Q: The target is a four-helix bundle copper-binding protein from bacteria. Its sequence: MSHHSSPEMQACIANCLDCFAKCEMCIAHCIGEAGMEACLKACLDCATTCPACVTLMSYESPLHAKMCGVCADACAICATECEKFPDHDHCRLCAEACRKCEASCHAMSQGM
The binder is a 63-residue minibinder. Its starting sequence, the first template: MDDEDFLRIILKLFARFADDEEDQEMVEEVLEKADELDPDEVMELVVEVIMEIMKRRIRRLRS

Structure prediction before any mutation:
């Protein structure tokens, strides 16, 4: 019997991939800048958890909901930190992606 | 903005998910098309290719 990911899961996967790309772009443009250590660490956390969510959701691992919960928390922190730098375009774009990813990962963690 | 940073990030994404030779062929096709597309269009292709890579992997796990 075939398993197909739901439209909600497919959207969450796309959000995680976009969030990863935006976090990596933010890291690249903010590395070495004074005062941005917390933002960079939060982006690194998201860059770690978002691909893991994609993998676990794609395989329908029984662990995907727990991983998405961790990722939602990482995305929330990252969005909060990036929003402190609204004059940095990459931080603003990263925060937007993280808020979308936070919402979809949170829903996924709750079993939708 | 910086084309080299964007390419590096795309390669990082593919490195996380692409594994076998068929995956790498799809990656190379996206990279060849990247010169003709804007960054948003390239990102949509990257997402689509990664989703296809993962779907194929799931199919190979079936008997």
All poses and effects discussed here are computed, judged on how good the modelled interface looks, and none is measured. First variant: K to R at position 12 and F to I at position 17, both in the binder's helix 1. What happens?

A: The pair is predicted to be strongly damaging, so the template stays. In the template, the binder's K12 forms a salt bridge with the target's E24, and its F17 sits against the target's L17, P51 and V54. The variant has no reliable pose, so its contacts can't be read. Arginine keeps the positive charge, while isoleucine is smaller and not aromatic, so it may fill the space at 17 less well. That is an inference, and the two edits are not separated.

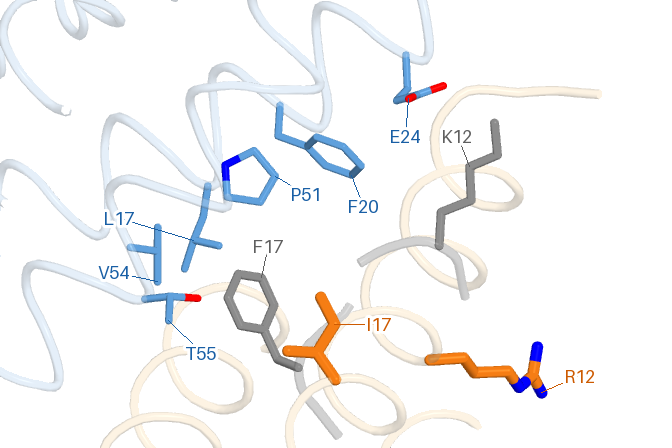
Close-up of F17I and K12R laid onto the earlier pose, old side chains gray and new ones orange, with the target's L17, F20, E24, P51, V54 and T55 in blue. The close-ups each come from a single predicted structure, whose polar contacts are dashed; the text goes by what most predictions agree on, which may be fewer bonds.

Q: On the same template, M to L at position 43, in helix 3?

A: This single edit is computed to be highly unfavorable and is dropped. The binder's M43 rests on the target's A21; with L43 the model settles on no dependable placement. Both side chains are hydrophobic, so the difference probably lies in shape: leucine is branched and less flexible than methionine.

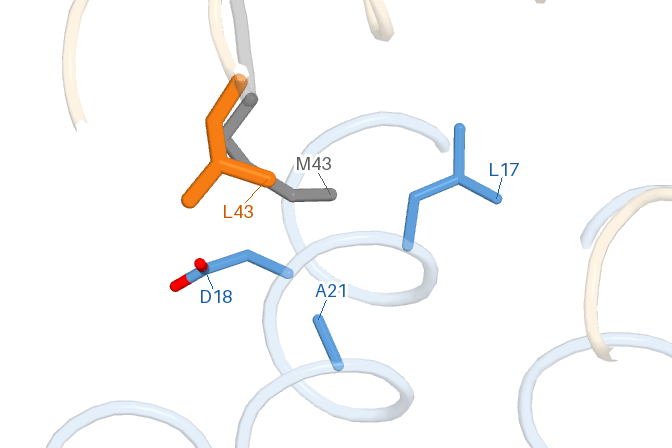
Close-up of M43L laid onto the earlier pose, with the target's L17, D18 and A21.

Q: And R to M at position 8, in helix 1? This swaps a charged side chain for a hydrophobic one.

A: It is predicted to be tolerated, with essentially no change, and the template is kept. Neither R8 nor M8 holds a lasting contact with the target. A position that does little at the interface can plausibly change character at little cost.

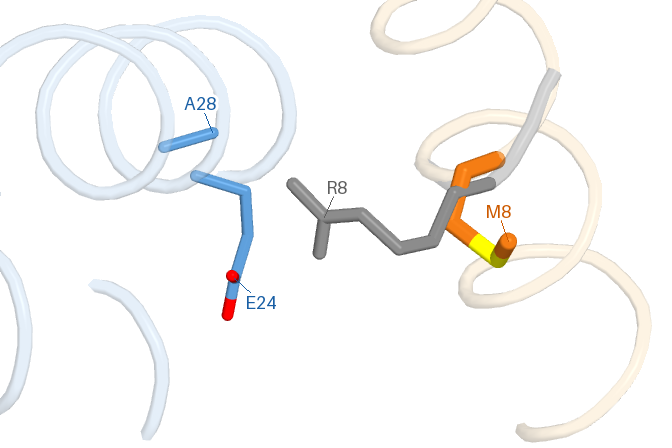
Close-up of R8M, with the target's E24 and A28.

Q: Next, two neighbors near the start of helix 1: D to A at position 5 and F to Y at position 6.

A: The modelled interface improves, and this variant becomes the template. The binder's F6 lies against the target's M25. Y6 instead forms a hydrogen bond to the target's D18 and touches D18, A21 and K22. Position 5 only grazes the target before and after. Elsewhere, the binder's M1, I10 and F14 gain contacts with the target's K22, A21 and L17. Tyrosine's hydroxyl offers a polar partner for D18 that phenylalanine lacks, a likely reason for the gain, though D5A is not tested apart from it.

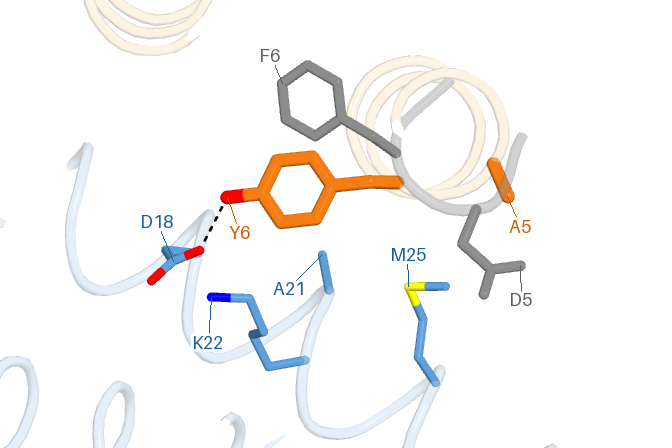
Close-up of F6Y and D5A, the old binder laid onto the new pose, with the target's D18, A21, K22 and M25.

Q: With A5 and Y6 in place, I to T at position 10, in helix 1?

A: The modelled interface deteriorates sharply, and the edit is rejected. The binder's I10 nestles against the target's L17 and A21; the T10 variant has no trustworthy pose. Threonine is more polar and less greasy than isoleucine, which probably suits these two hydrophobic neighbors poorly. As the only edit, it carries the whole effect.

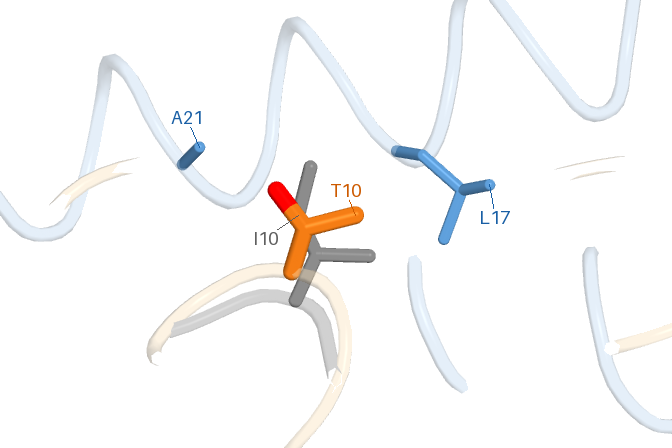
Close-up of I10T, with the target's L17 and A21.

Q: Now one edit on each helix: L to I at position 13 in helix 1, and V to L at position 47 in helix 3.

A: Together they are predicted to be severely damaging, and the template stands. The binder's L13 contacts the target's F20 and P51, while its V47 contacts Q10, I13 and A14. No clear pose replaces them. All the side chains involved are hydrophobic, so a poorer fit of shape seems likelier than a loss of greasiness, but the pair doesn't show which edit matters.

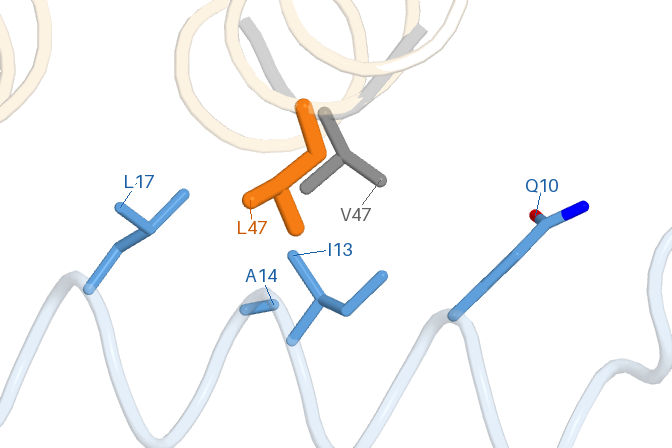
Close-up of V47L laid onto the earlier pose, with the target's Q10, I13, A14 and L17.

Q: What of F to Y at position 14 in helix 1, with E to L at position 52 in helix 3?

A: The pair is computed to be unfavorable, plainly though not drastically, and is not kept. The binder's F14 touches the target's L17 and V54. Y14 keeps V54 and gains a hydrogen bond to the backbone of the target's P51, but loses L17. Position 52 has no lasting contact either way. Placing a polar hydroxyl in a mostly hydrophobic patch may cost more than the new bond returns, although E52L could also contribute.

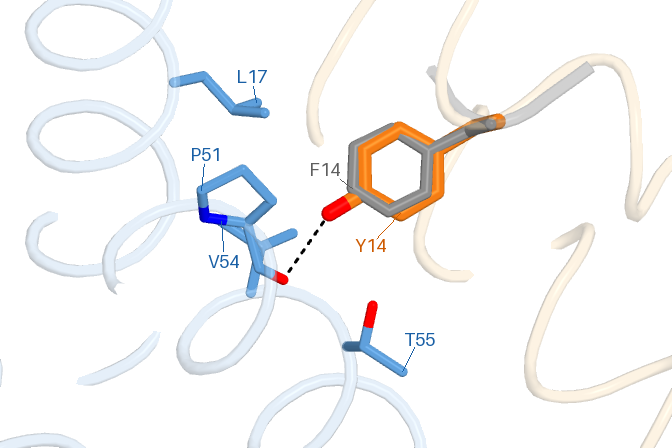
Close-up of F14Y, with the target's L17, P51, V54 and T55.

Q: Two more in helix 1: Y to L at position 6 and I to Y at position 9.

A: This variant is predicted to be strongly damaging, and the template remains. The binder's Y6 bonds to the target's D18 and touches A21 and K22; its I9 fits against F20, A21, E24 and M25. The variant yields no firm pose. Leucine cannot make the hydrogen bond to D18, but neither could the original phenylalanine, so that loss may be only part of the story. The bulkier Y9 may matter too.

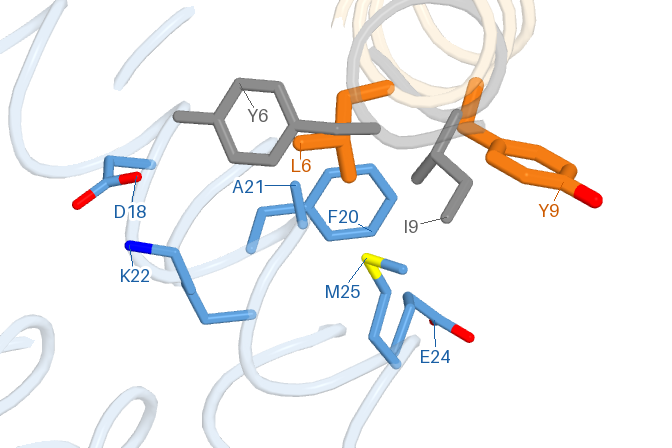
Close-up of Y6L and I9Y laid onto the earlier pose, with the target's D18, F20, A21, K22, E24 and M25.

Q: In helix 3, I to R at position 50 with M to Q at position 54?

A: The modelled interface deteriorates badly, and both edits are dropped. The binder's I50 contacts the target's L17, and its M54 contacts S58. With R50 and Q54 no pose can be relied on. Both edits replace hydrophobic side chains with polar ones, one of them charged, and a charge beside L17 is probably costly. Their shares remain unknown.

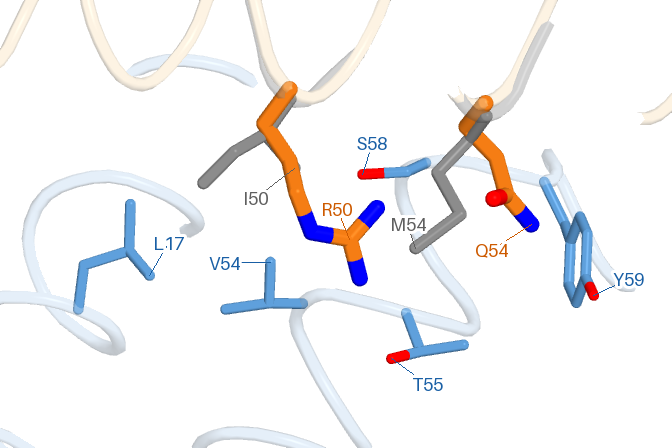
Close-up of I50R and M54Q laid onto the earlier pose, with the target's L17, V54, T55, S58 and Y59.

Q: Also in helix 3, M to K at position 43 and M to Y at position 51?

A: They are computed to be very unfavorable as a pair, so the template is unchanged. The binder's M43 meets the target's A14 and L17, and its M51 meets S5 and I13. Again the variant has no settled pose. Lysine's charge is a poor match for A14 and L17, a plausible cause, but the bulky Y51 is not ruled out.

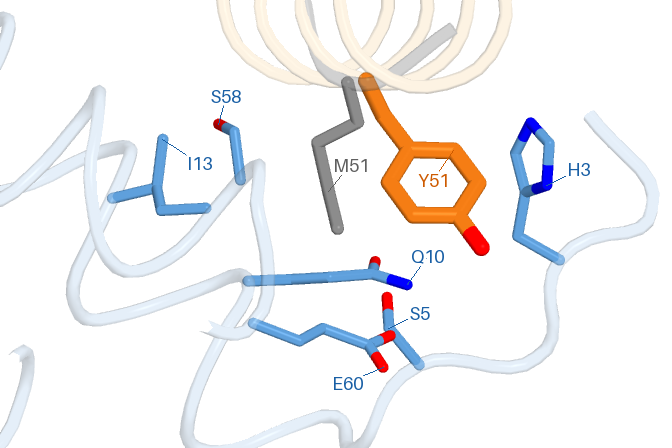
Close-up of M51Y laid onto the earlier pose, with the target's H3, S5, Q10, I13, S58 and E60.

Q: Toward the end of helix 3, M to L at position 54 and R to H at position 57?

A: The pair is predicted to be advantageous and becomes the template. The binder's M54 touches only the target's S58, whereas L54 reaches V54, T55, S58 and Y59. Position 57 merely brushes the target's Y59 before and after. The broader hydrophobic contact at 54 is the likelier source of the gain, but R57H is not isolated.

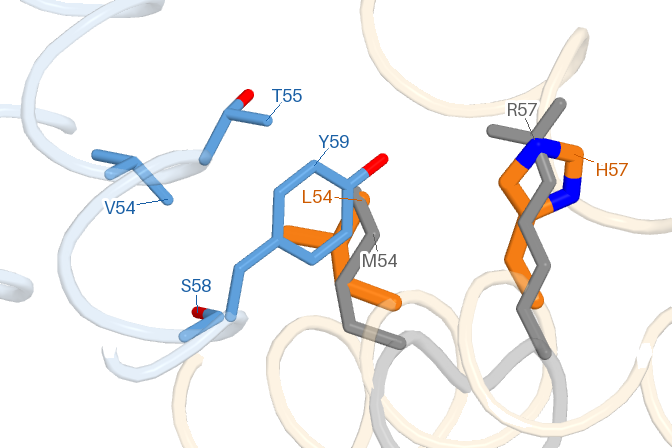
Close-up of M54L and R57H, with the target's V54, T55, S58 and Y59.

Q: Staying at that position, L to I at 54?

A: The modelled interface improves again, and I54 is carried forward. Yet the direct contacts shrink: I54 keeps only the target's S58. The binder's F17 gains T55, its I50 trades L17 for V54, and its F14 loses L17 and V54. Leucine and isoleucine differ only in branching, so shape is presumably involved, but the contacts don't explain the gain.

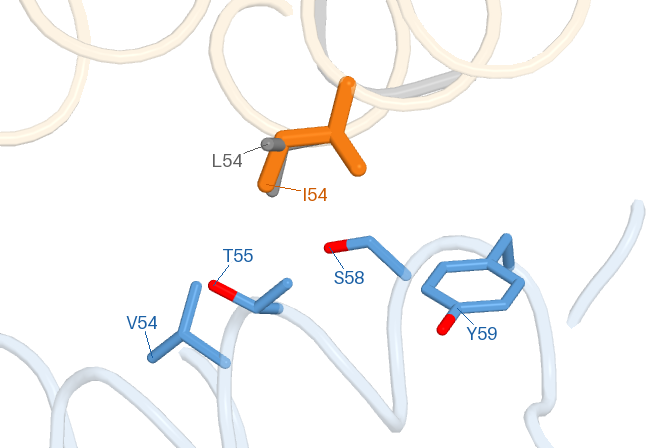
Close-up of L54I, with the target's V54, T55, S58 and Y59.

Q: Next door in helix 3, K to T at position 55?

A: On its own, this edit is computed to be highly unfavorable, and it is rejected. Both K55 and T55 only skim the target's S58. The binder's F14 even gains the target's L17, P51 and V54, while Y6 loses K22, V47 loses Q10 and I50 loses V54. Threonine removes a positive charge, which may matter, but these contacts don't account for so large a drop.

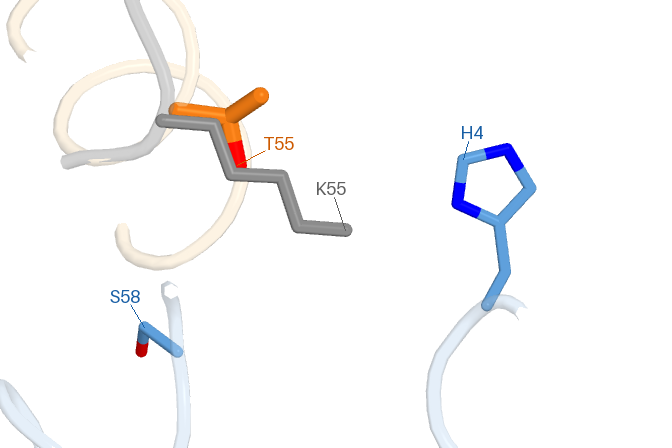
Close-up of K55T, with the target's H4 and S58.

Q: Now A to H at position 5 in helix 1, with M to L at position 51 in helix 3?

A: The two are predicted to be strongly damaging together, and the template stays. H5 grazes the target's M25, which A5 does not steadily touch. M51 and L51 both contact the target's I13 and S58, and the binder's I50 trades V54 for L17. Nothing in these contacts explains the size of the loss, or which edit causes it.

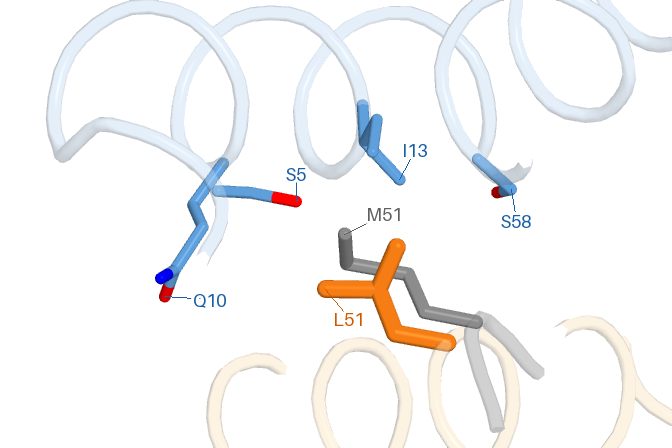
Close-up of M51L, with the target's S5, Q10, I13 and S58.

Q: Back in helix 1, L to Y at position 13?

A: This single edit is computed to be favorable, and Y13 joins the template. Both side chains contact the target's F20 and P51. The binder's F14 gains L17, P51 and V54, while V47 loses Q10 and I50 loses V54. Tyrosine's larger aromatic ring probably suits F20 and P51 better than leucine does.

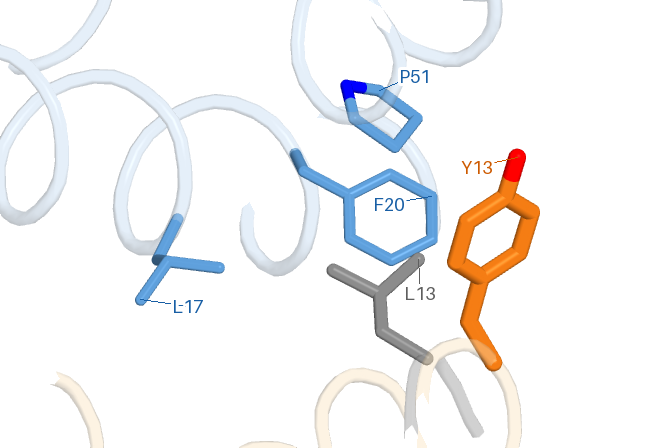
Close-up of L13Y, with the target's L17, F20 and P51.

Q: Then I to V at position 9 and R to E at position 16, both in helix 1?

A: The modelled interface deteriorates greatly, and the template holds. The binder's I9 touches the target's F20, A21, E24 and M25; V9 keeps no lasting contact, and the whole pose shifts. Position 16 has none before or after. Valine is shorter than isoleucine and may not reach as well, though the charge reversal at 16 could also play a part.

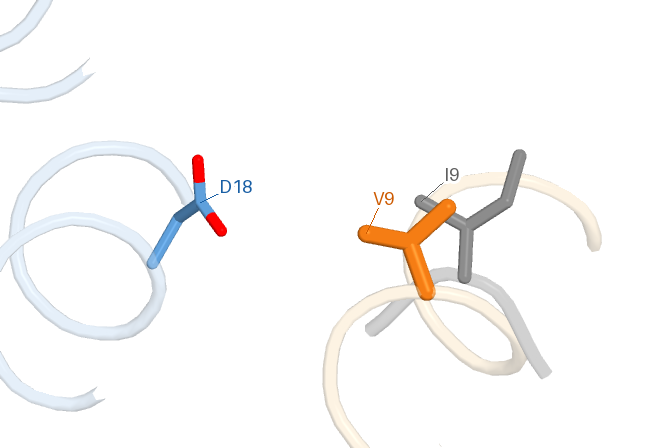
Close-up of I9V, the old binder laid onto the new pose, with the target's D18.

Q: And M to V at position 1, in the loop before helix 1?

A: It is predicted to be tolerated, with no real change, so the template is kept. Position 1 has no lasting contact in either form. The binder's Y6 loses its hydrogen bond and packing with the target's D18, yet the outcome hardly moves, which suggests that this bond is not decisive by itself.

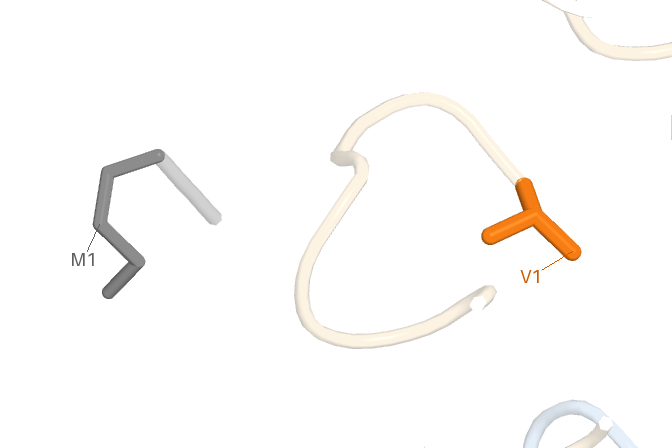
Close-up of M1V, the old binder laid onto the new pose, with no target residue near enough to be drawn.

Q: Which design comes out best overall?

A: The L13Y variant, which also carries A5, Y6, I54 and H57. Its modelled interface is far better than the starting design's. Its sequence: MDDEAYLRIILKYFARFADDEEDQEMVEEVLEKADELDPDEVMELVVEVIMEIIKRHIRRLRS

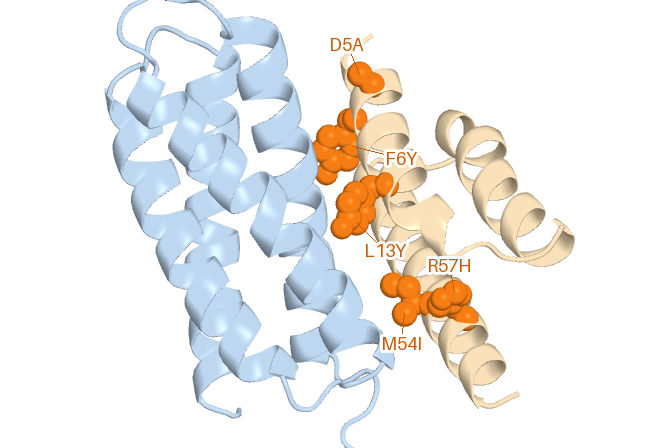
The whole final complex, target pale blue and binder pale orange, with the side chains that differ from the start as orange spheres.

Q: So what does this target want from a binder?

A: The predictions favor two helices presenting a mostly hydrophobic face. In helix 1, positions 6, 9, 10, 13, 14 and 17 carry much of it. Aromatic side chains suit 6 and 13: Y13 is favored on its own evidence, Y6 only together with D5A. Isoleucine is favored at 10, where threonine alone fails, and at 9, where the alternatives came with other edits. Phenylalanine remains the choice at 14 and 17, with the same caveat.

In helix 3, positions 43, 47, 50, 51 and 54 want well-fitted hydrophobic side chains. Methionine at 43 clearly outdoes leucine, and isoleucine at 54 outdoes leucine. V47, I50 and M51 are best left alone, though their replacements were never tested singly.

The predictions advise against polar or charged side chains facing the target's L17, A14 and A21, and against assuming that one hydrophobic residue can stand in for another. They also favor keeping K55, for reasons the contacts don't reveal. Positions 1 and 8 look free to vary. Finally, contact lists are an imperfect guide: I54 is favored with fewer direct contacts than L54.